Variants of an antibody Fv designed against a streptococcal bacteriocin

The starting design is an antibody Fv modelled against the strands of a lactococcin 972 family bacteriocin from Streptococcus. All structures and effects described here are computed predictions, with no experimental test behind them.

Target: MKKLRQFILLGTLLATTTYGITAFAATYGNNAHGVKNTEHFQLYYVGEAWTNQRGNSAWIKYYRNGSFIGSAVAYKDNWRTDNGKVYDSVTIWDSMNPWAPKTTFTYKL

Starting design: VH: QVQLVQSGAEVKKPGASVKVSCKAFGYTFTDHHIHWVRQAPGQGLEWVGWIAPNAGLTNYAQKFQGRVTMTRDTSISTAYMELSRLRSDDTAVYYCARRGLFYNALDIWGQGTMVTVSS VL: DIQMTQSPSSVSASVGDRVTIACRASESIEGGLNWYQQRPGKAPQLLIYAANNLQSGVPSRFSGSGSGTDFTLTINSLQPEDFATYYCQQYFGAHWTFGGGTKLEIK

The two are predicted to dock like this:
């Protein structure tokens, strides 16, 4: 994971736009039920989760050196009658040191 | 001077509703979830739920499903918790608390609002 | 919902003592646990987040440990201001839950 993150960071820097900041995002699921990880290679991650499915959850959970740090958990109550989505987000600090313990995540749709 | 300031104490009869306010100062209100936590006299802390102020999305403890409503007004940086069909065992101090930006913990707490439910 | 059980419910100790408070989850919460301190008549305050990280301004005599289902808060060399009630709280599940609290009293 450290080598992959270093590789992505280096490749992203080579493709840097005029706005300067490089981010890499991965989205899982769809507009109605999903999660997203956005890695801001210099500073932090943003985890997002959403669902419009009653009685269900979507979540993304972050770990550093095998230890759980934080999560975004979207759960829509069964008794809701609206078609709207529920949403949660989390910001996870990361180290600029490429040798620091790696941040990873898991998710559930 | 980050702080949360809550509305004053309330006395209610069984069957009524109560709405407690929580005004945020010193930070960007829409960046942080607001949690509500209650504490009956002489008892422990009980999580009621949270609201994400940006979109107004909520998550409630199962115990309060159907009786609690959390809302906010982003123009005045204020969160609200309304509890309906009050019973005597809803007598408690109700706290609002801010979820920290970089961790899933409650880093700033309001002073609490005493809600007394008595006949 | 994930149930949190604290023990003991109260403990009597003297200034200078080492105190250990336990918190157990009904299922694995990995490291998703916070500790709060509540002095009488005051709102709770965050002490430790993500099992073992001290909040800014918290004295180093406080430490947290554990993972999975069993967690511990330790106070090394108890001070007069440490007499309070302590709560653990999990955030691993969709619904957050607190432990029942441990009241730390002066002997």
């Amino acid at each position: 994971m450290k080598k992959l993150r270093q590789f992505i960071l280096l490749g992203t820097l080579l493709a840097t736009t005029t706005y300067g900041i490089t981010a890499f995002a991965a989205t899982y699921g769809n507009n109605a039920h999903g999660v997203k990880n956005t890695e801001h290679f210099q500073l932090y991650y943003v985890g997002e989760a959403w669902t419009n499915q009653r009685g269900n959850s979507a979540w993304i959970k972050y770990y550093r050196n095998g230890s759980f740090i934080g999560s975004a958990v979207a759960y829509k109550d069964n008794w809701r009658t609206d078609n709207g989505k529920v949403y949660d987000s989390v910001t996870i600090w990361d180290s600029m040191n490429p040798w620091a313990p790696k941040t990873t995540f898991t998710y559930k749709l | 001077q980050v702080q949360l300031v809550q509305s004053g104490a309330e006395v209610k009869k069984p069957g009524a509703s109560v709405k407690v306010s929580c005004k945020a100062f010193g930070y960007t209100f829409t960046d942080h979830h607001i949690h509500w936590v209650r504490q009956a006299p002489g008892q422990g802390l009980e999580w009621v739920g949270w609201i994400a102020p940006n979109a107004g999305l909520t998550n409630y403890a199962q115990k309060f499903q159907g009786r609690v409503t959390m809302t906010r007004d982003t123009s005045i940086s204020t969160a609200y918790m309304e509890l309906s069909r009050l019973r005597s065992d809803d007598t408690a101090v109700y706290y609002c608390a801010r979820r920290g930006l970089f961790y899933n913990a409650l880093d700033i707490w309001g002073q609490g609002t005493m809600v007394t439910v008595s006949s | 919902d994930i149930q949190m059980t604290q023990s003991p419910s109260s403990v009597s100790a003297s200034v200078g003592d080492r105190v250990t408070i336990a918190c157990r989850a009904s299922e694995s919460i990995e490291g998703g646990l916070n500790w709060y301190q509540q002095r009488p008549g005051k709102a709770p305050q965050l002490l430790i987040y993500a099992a073992n990280n001290l909040q800014s301004g918290v004295p180093s005599r406080f430490s947290g440990s554990g993972s999975g289902t069993d967690f511990t808060l330790t106070i090394n060399s108890l001070q007069p201001e440490d007499f309070a009630t302590y709560y653990c709280q999990q955030y691993f599940g969709a619904h957050w839950t607190f432990g029942g609290g441990t009241k730390l009293e002066i002997k």

Binder residues are marked HC for the heavy chain or LC for the light chain. Numbering runs sequentially along each chain and follows no antibody scheme.

Target D88 forms a salt bridge with HC R99, takes a hydrogen bond from HC H33 and lies against HC W50. Nearby, HC L57 rests on target V86 and Y87, and HC F102 covers target T91 and W93. HC N104 hydrogen-bonds to the backbone of target S71. LC E30, Y91 and F92 gather around target F68, while LC A94 meets target Y75. Framework residues HC Y60 and Q65 reach the target loop carrying W79. This design is the initial parent sequence, and a variant replaces it only by ranking better.

Trial 1 makes LC G31N in CDR-L1, where the glycine just grazes target F68. The variant ranks worse and is set aside. It has no reliable bound model, so contacts cannot explain the result.

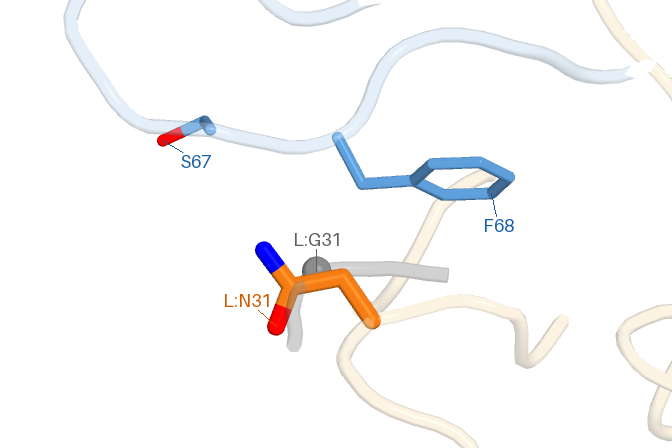
LC G31N near target S67 and F68, with the old residue in gray, the new side chain in orange and the target residues in blue. Here and below, any dashes link polar atoms that lie close in one sampled model; the discussion ignores those that don't recur across predictions.

Trial 2 combines HC L101Y + LC E30R. The CDR-H3 leucine makes only glancing contact with target T91, while the CDR-L1 glutamate hydrogen-bonds to target Y63 and lies against both Y63 and F68. Predicted affinity falls, and the parent sequence stays. The new binding geometry is uncertain, and the cost could come from the larger ring, the reversed charge or both.

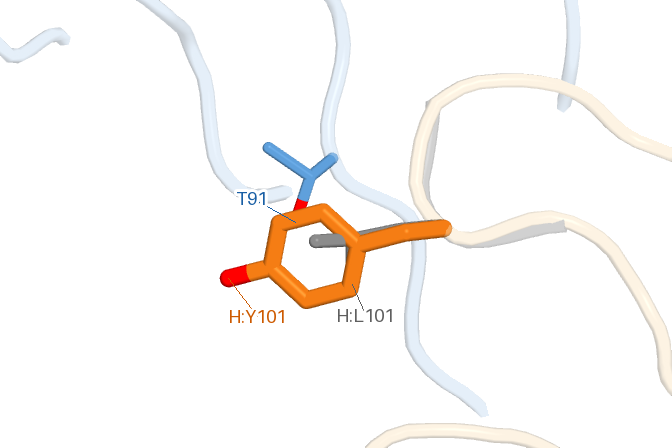
HC L101Y beside target T91, with the variant superimposed on the parent's pose.

Trial 3 introduces two charges, HC L57K + LC G32D. The leucine in CDR-H2 rests on target V86 and Y87, and the glycine in CDR-L1 brushes target F68. The pair is computed to be unfavorable and is dropped. No dependable pose emerges. Both charges would sit near largely nonpolar side chains, where shedding water may be costly, but neither is tested alone.

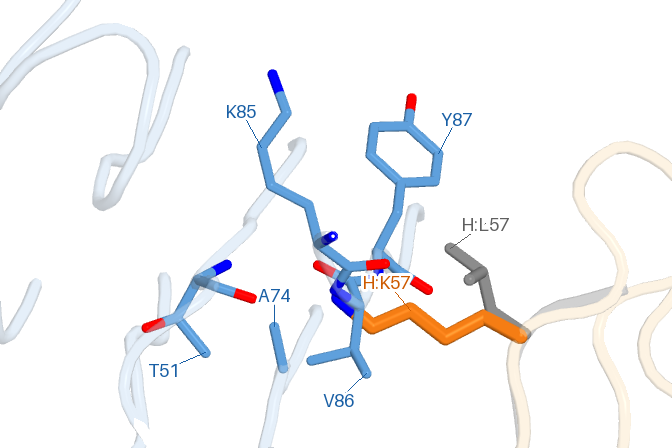
HC L57K overlaid on the parent's pose, with target T51, A74, K85, V86 and Y87.

Trial 4 is LC G31P, again replacing the glycine at the edge of target F68. This mutation is predicted to be damaging, so glycine remains. The complex cannot be modelled with confidence. Proline restricts the backbone far more than glycine does, and may not suit the shape of this loop.

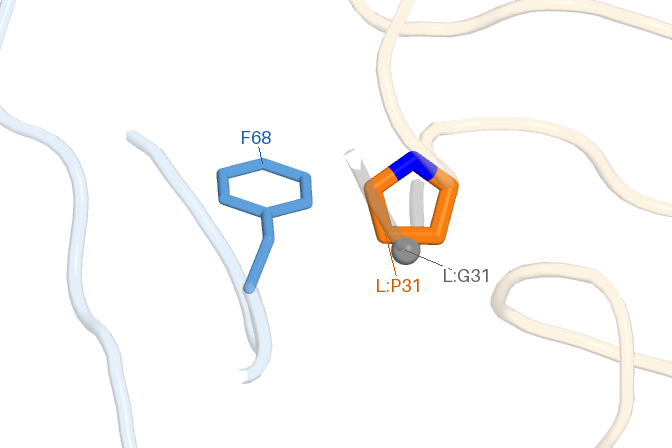
LC G31P next to target F68.

Trial 5 makes HC R99K at the CDR-H3 arginine that forms the salt bridge with target D88. Predicted affinity falls, and arginine is kept. Although lysine preserves the charge, the variant has no trustworthy placement. The reach and hydrogen-bonding geometry of arginine's flat guanidinium group may matter here in addition to its charge.

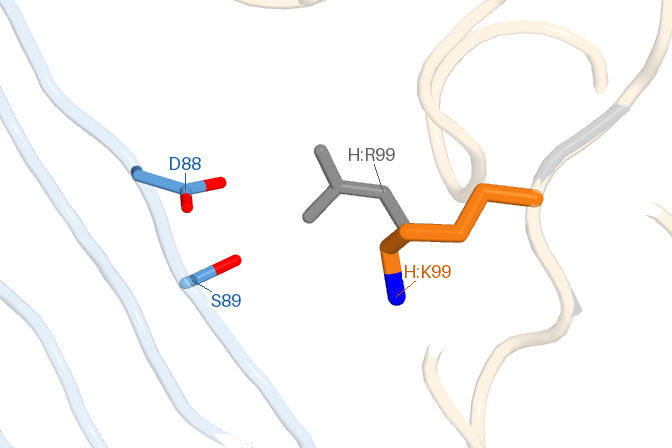
HC R99K with target D88 and S89, shown in the parent's pose.

Trial 6 removes a hydroxyl with LC Y91F. This CDR-L3 tyrosine lies against target F68 and hydrogen-bonds to the backbone of target I69. The variant ranks worse and is not carried forward. Phenylalanine cannot make that bond, which may matter in this sequence background, but the pose is too uncertain to confirm a cause.

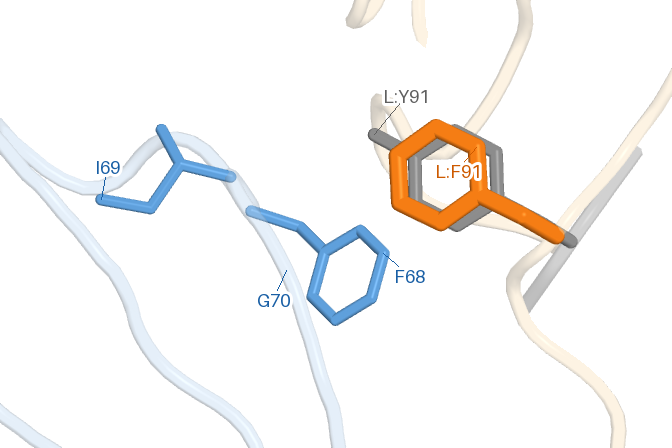
LC Y91F alongside target F68, I69 and G70.

Trial 7 alters CDR-H3 with HC F102D + HC N104Y. The phenylalanine covers target T91 and W93, and the asparagine bonds to the backbone of target S71. The combination is computed to be unfavorable, leaving the parent sequence in place. There is no convincing bound structure to inspect. Trading an aromatic surface for a charge could hurt, as could putting a bulky ring where a small polar group meets the backbone.

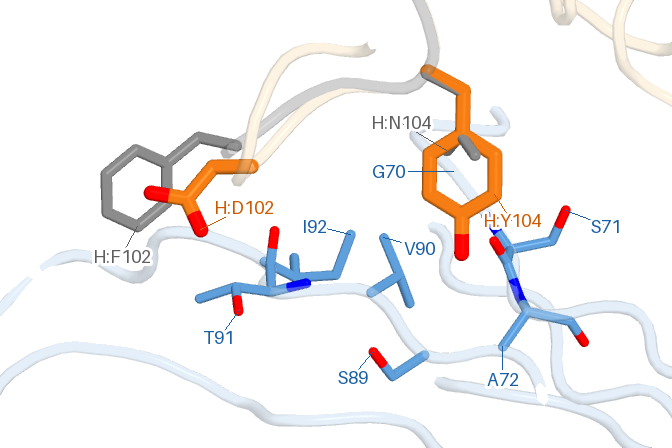
HC F102D + HC N104Y mapped onto the parent's pose, with target G70, S71, A72, S89, V90, T91 and I92.

Trial 8 pairs HC F102L + LC A50L. The phenylalanine is the one over target T91 and W93, and the CDR-L2 alanine only skims target I69. Predicted affinity falls, and both mutations are discarded. The binding mode is unresolved. Leucine may cover the target tryptophan less well than a flat ring does, or it may crowd the alanine's site.

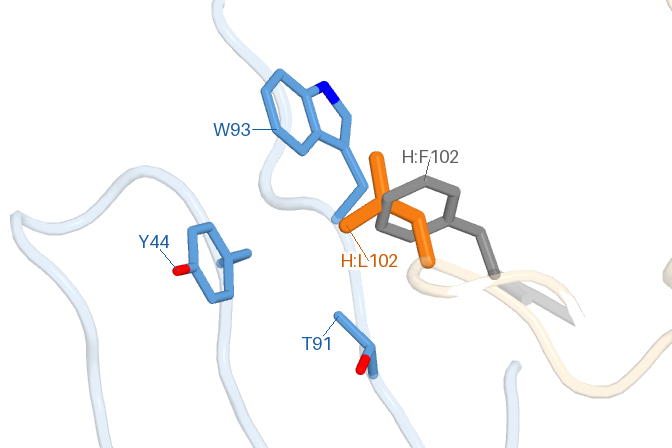
HC F102L with target Y44, T91 and W93.

Trial 9 tries a hydrophobic side chain, LC G31L, where glycine lightly touches target F68. It ranks worse, and the parent sequence is unchanged. Once more the model gives no firm placement. With asparagine, proline and leucine all ranking below glycine, the loop may depend on glycine's small size or backbone freedom.

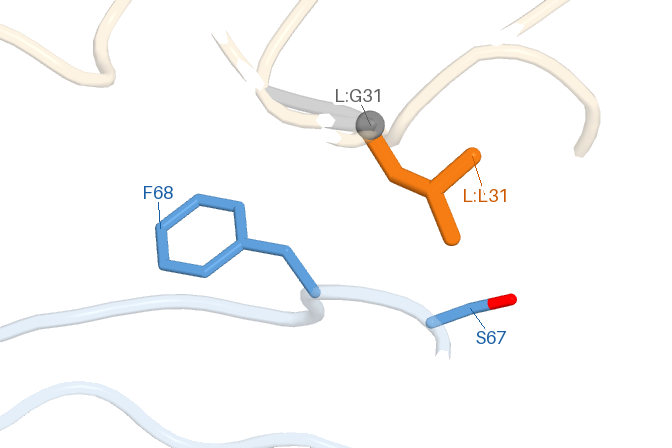
LC G31L near target S67 and F68, superimposed on the parent's pose.

Trial 10 makes HC L57Y at the CDR-H2 leucine resting on target V86 and Y87. Predicted affinity rises, and this variant becomes the parent sequence. Tyrosine contacts the same target residues, so the gain probably reflects a better fit to existing partners. Its ring offers a broad, flat surface that should suit a patch made of valine and tyrosine.

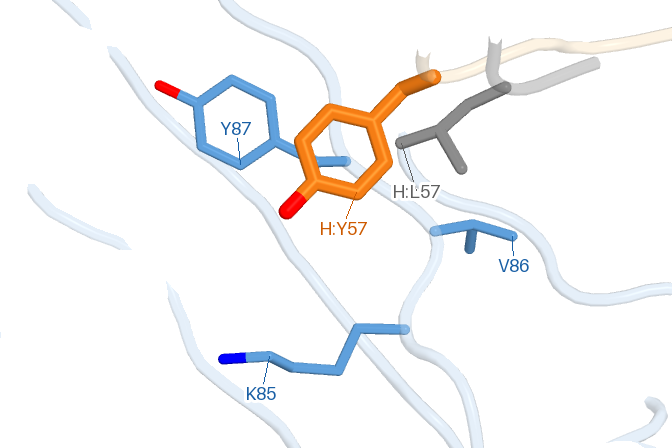
HC L57Y beside target K85, V86 and Y87.

Trial 11 adds LC F92D to the new parent sequence. This CDR-L3 phenylalanine lies against target K61 and F68. The mutation is predicted to be damaging and is not retained. The aspartate forms a salt bridge with target K61, and LC E30 gains one with the same lysine, but the ring's packing is gone. Salt bridges near solvent often yield little net energy, and these apparently do not repay the lost nonpolar contact.

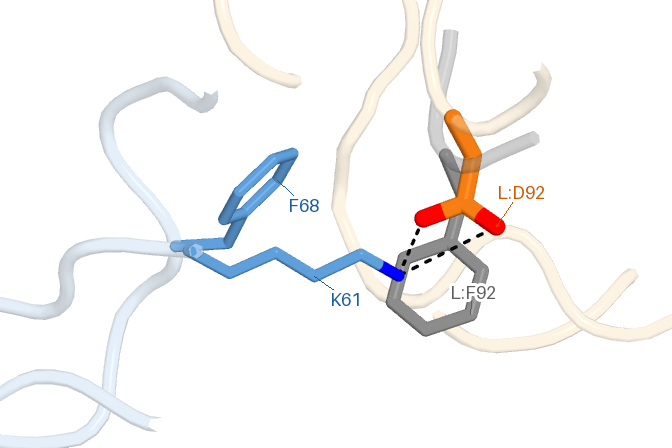
LC F92D with target K61 and F68.

Trial 12 combines HC N104T + LC Y91V. The asparagine bonds to the backbone of target S71, while the tyrosine contacts target F68 and bonds to the backbone of target I69. The pair ranks worse and is dropped. Threonine keeps the bond to target S71, whereas valine loses the tyrosine's contacts and only grazes that serine. The missing ring is a plausible cause, although the two effects are not separated.

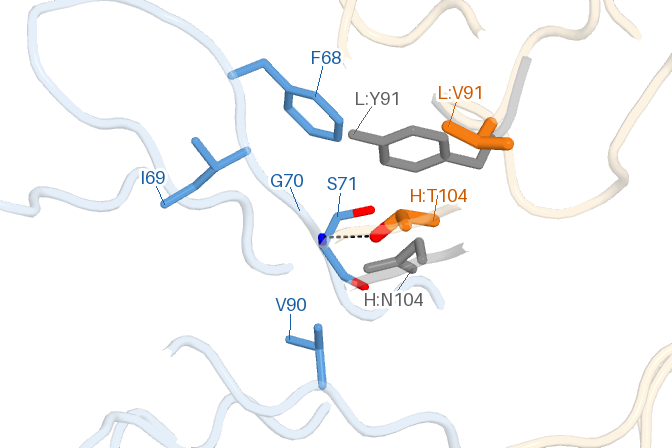
HC N104T + LC Y91V among target F68, I69, G70, S71 and V90.

Trial 13 applies LC G31L with HC Y57 now present, at the glycine that still just brushes target F68. Predicted affinity falls sharply, so glycine stays. The variant again lacks a credible pose. Whatever disfavors leucine here seems to persist despite the change in CDR-H2.

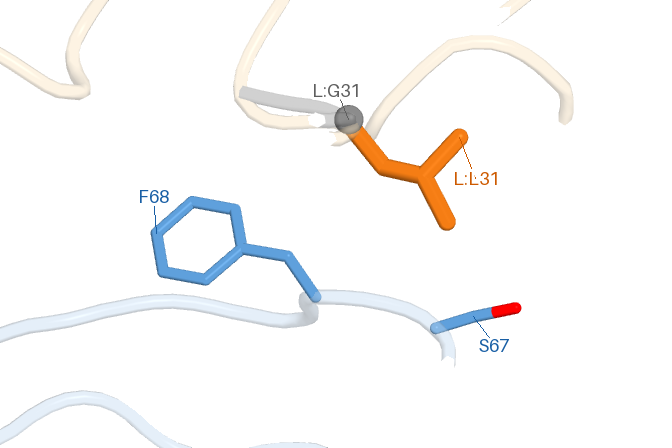
LC G31L overlaid on the parent's pose, with target S67 and F68.

Trial 14 makes HC A52L + LC Y91F. The CDR-H2 alanine has no consistent contact with the target, and the tyrosine meets target F68 and bonds to the backbone of target I69. The variant ranks far better, and both mutations enter the parent sequence. Leucine now reaches target Y87, while phenylalanine stays against target F68 without the backbone bond. Added nonpolar packing beside HC Y57 is a plausible contribution. However, LC Y91F alone ranks worse in the starting background and HC A52L is never tried alone, so the gain belongs to the pair in this context.

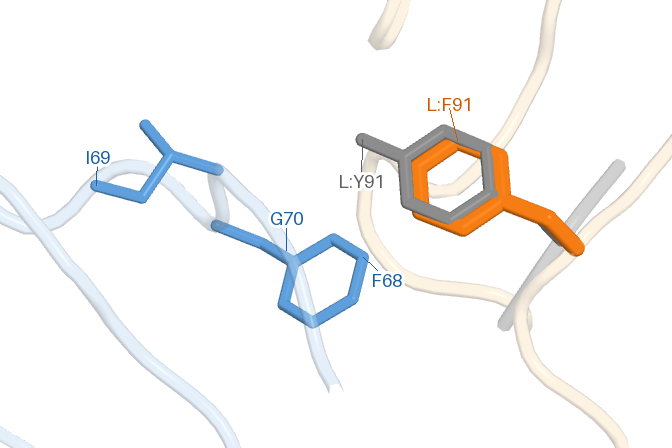
LC Y91F with target F68, I69 and G70.

Trial 15 is HC A105T, at a CDR-H3 alanine with no persistent target contact. The mutation is computed to be favorable and is carried forward. Threonine makes no lasting contact either, but its neighbors gain some. HC R99 hydrogen-bonds to the backbone of target S89, HC F102 reaches target Y44, and HC Y103 hydrogen-bonds to target R64. The effect is probably indirect, with the branched side chain adjusting or steadying the loop.

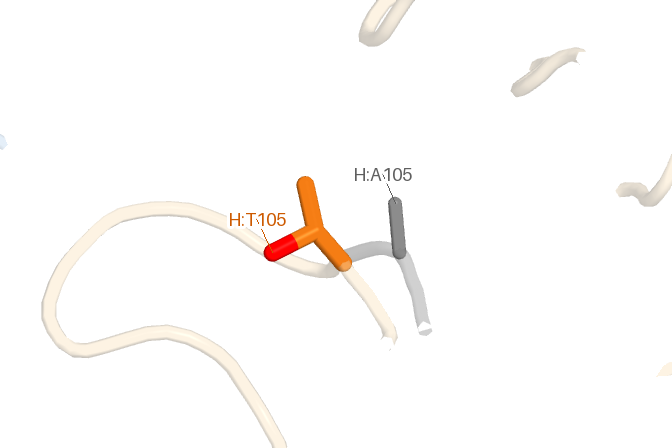
HC A105T, with no target residue close enough to be drawn.

Trial 16 combines LC G31Y + LC F91L, both at target F68, which the glycine skims and the phenylalanine presses against. The pair is predicted to be strongly damaging and is set aside. Tyrosine contacts target S67 and F68, leucine still meets target F68, and HC F102 gains target I92, but LC A50 loses its packing with target I69. The new contacts do not explain so large a drop. Replacing the glycine may distort CDR-L1, and leucine may be a poor substitute for the ring.

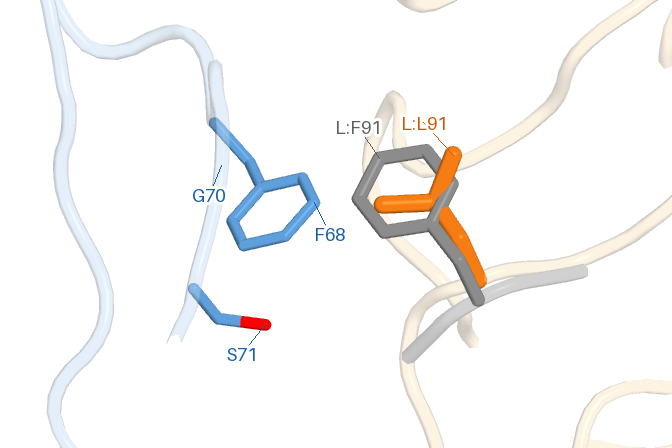
LC F91L beside target F68, G70 and S71.

Trial 17 makes HC W50Y at the CDR-H2 tryptophan lying against target D88. The mutation is predicted to be tolerated, ranking about level with the parent sequence, which keeps tryptophan. Tyrosine hydrogen-bonds to the backbone of target Y87, and HC Y57 gains contact with target K85. These interactions may roughly offset the loss of the larger ring's packing.

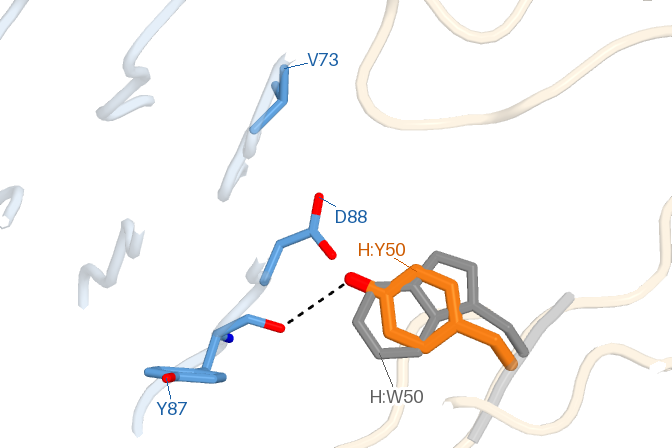
HC W50Y with target V73, Y87 and D88.

The best design of the series comes from trial 15 and carries HC A52L + HC L57Y + HC A105T + LC Y91F. It ranks far better than the start, and its interface is predicted with confidence.

Final design: VH: QVQLVQSGAEVKKPGASVKVSCKAFGYTFTDHHIHWVRQAPGQGLEWVGWILPNAGYTNYAQKFQGRVTMTRDTSISTAYMELSRLRSDDTAVYYCARRGLFYNTLDIWGQGTMVTVSS VL: DIQMTQSPSSVSASVGDRVTIACRASESIEGGLNWYQQRPGKAPQLLIYAANNLQSGVPSRFSGSGSGTDFTLTINSLQPEDFATYYCQQFFGAHWTFGGGTKLEIK

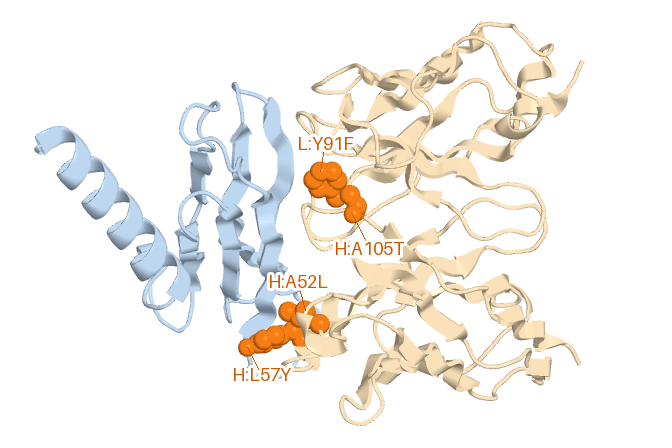
The whole final complex, with the target in pale blue, the binder in pale orange and the side chains that differ from the start as orange spheres.

Against this target, the predictions favor a polar anchor flanked by broad contacts with aromatic side chains. Target D88 is held by HC H33 and by HC R99, where arginine is preferred to lysine, with either tryptophan or tyrosine alongside at HC 50. Target Y87 favors tyrosine over leucine at HC 57 and also meets HC L52 in the best design. In CDR-H3, the rings of HC F102 and Y103 cover the area around target W93, HC N104 supplies a small polar partner for the backbone of target S71, and HC T105 appears to support the loop indirectly.

Around target F68, the predictions favor aromatic rings at LC 91 and LC 92 and glycine at LC 31, with LC E30 bonding to neighboring target Y63. The hydroxyl at LC 91 is dispensable in the best design, though not in the starting one. The changes to avoid are adding a side chain at LC 31, exchanging interface rings for aliphatic residues and giving up nonpolar packing for a charge, even one that forms a salt bridge. Several of these warnings rest on paired mutations, so they apply most firmly to the combinations tried.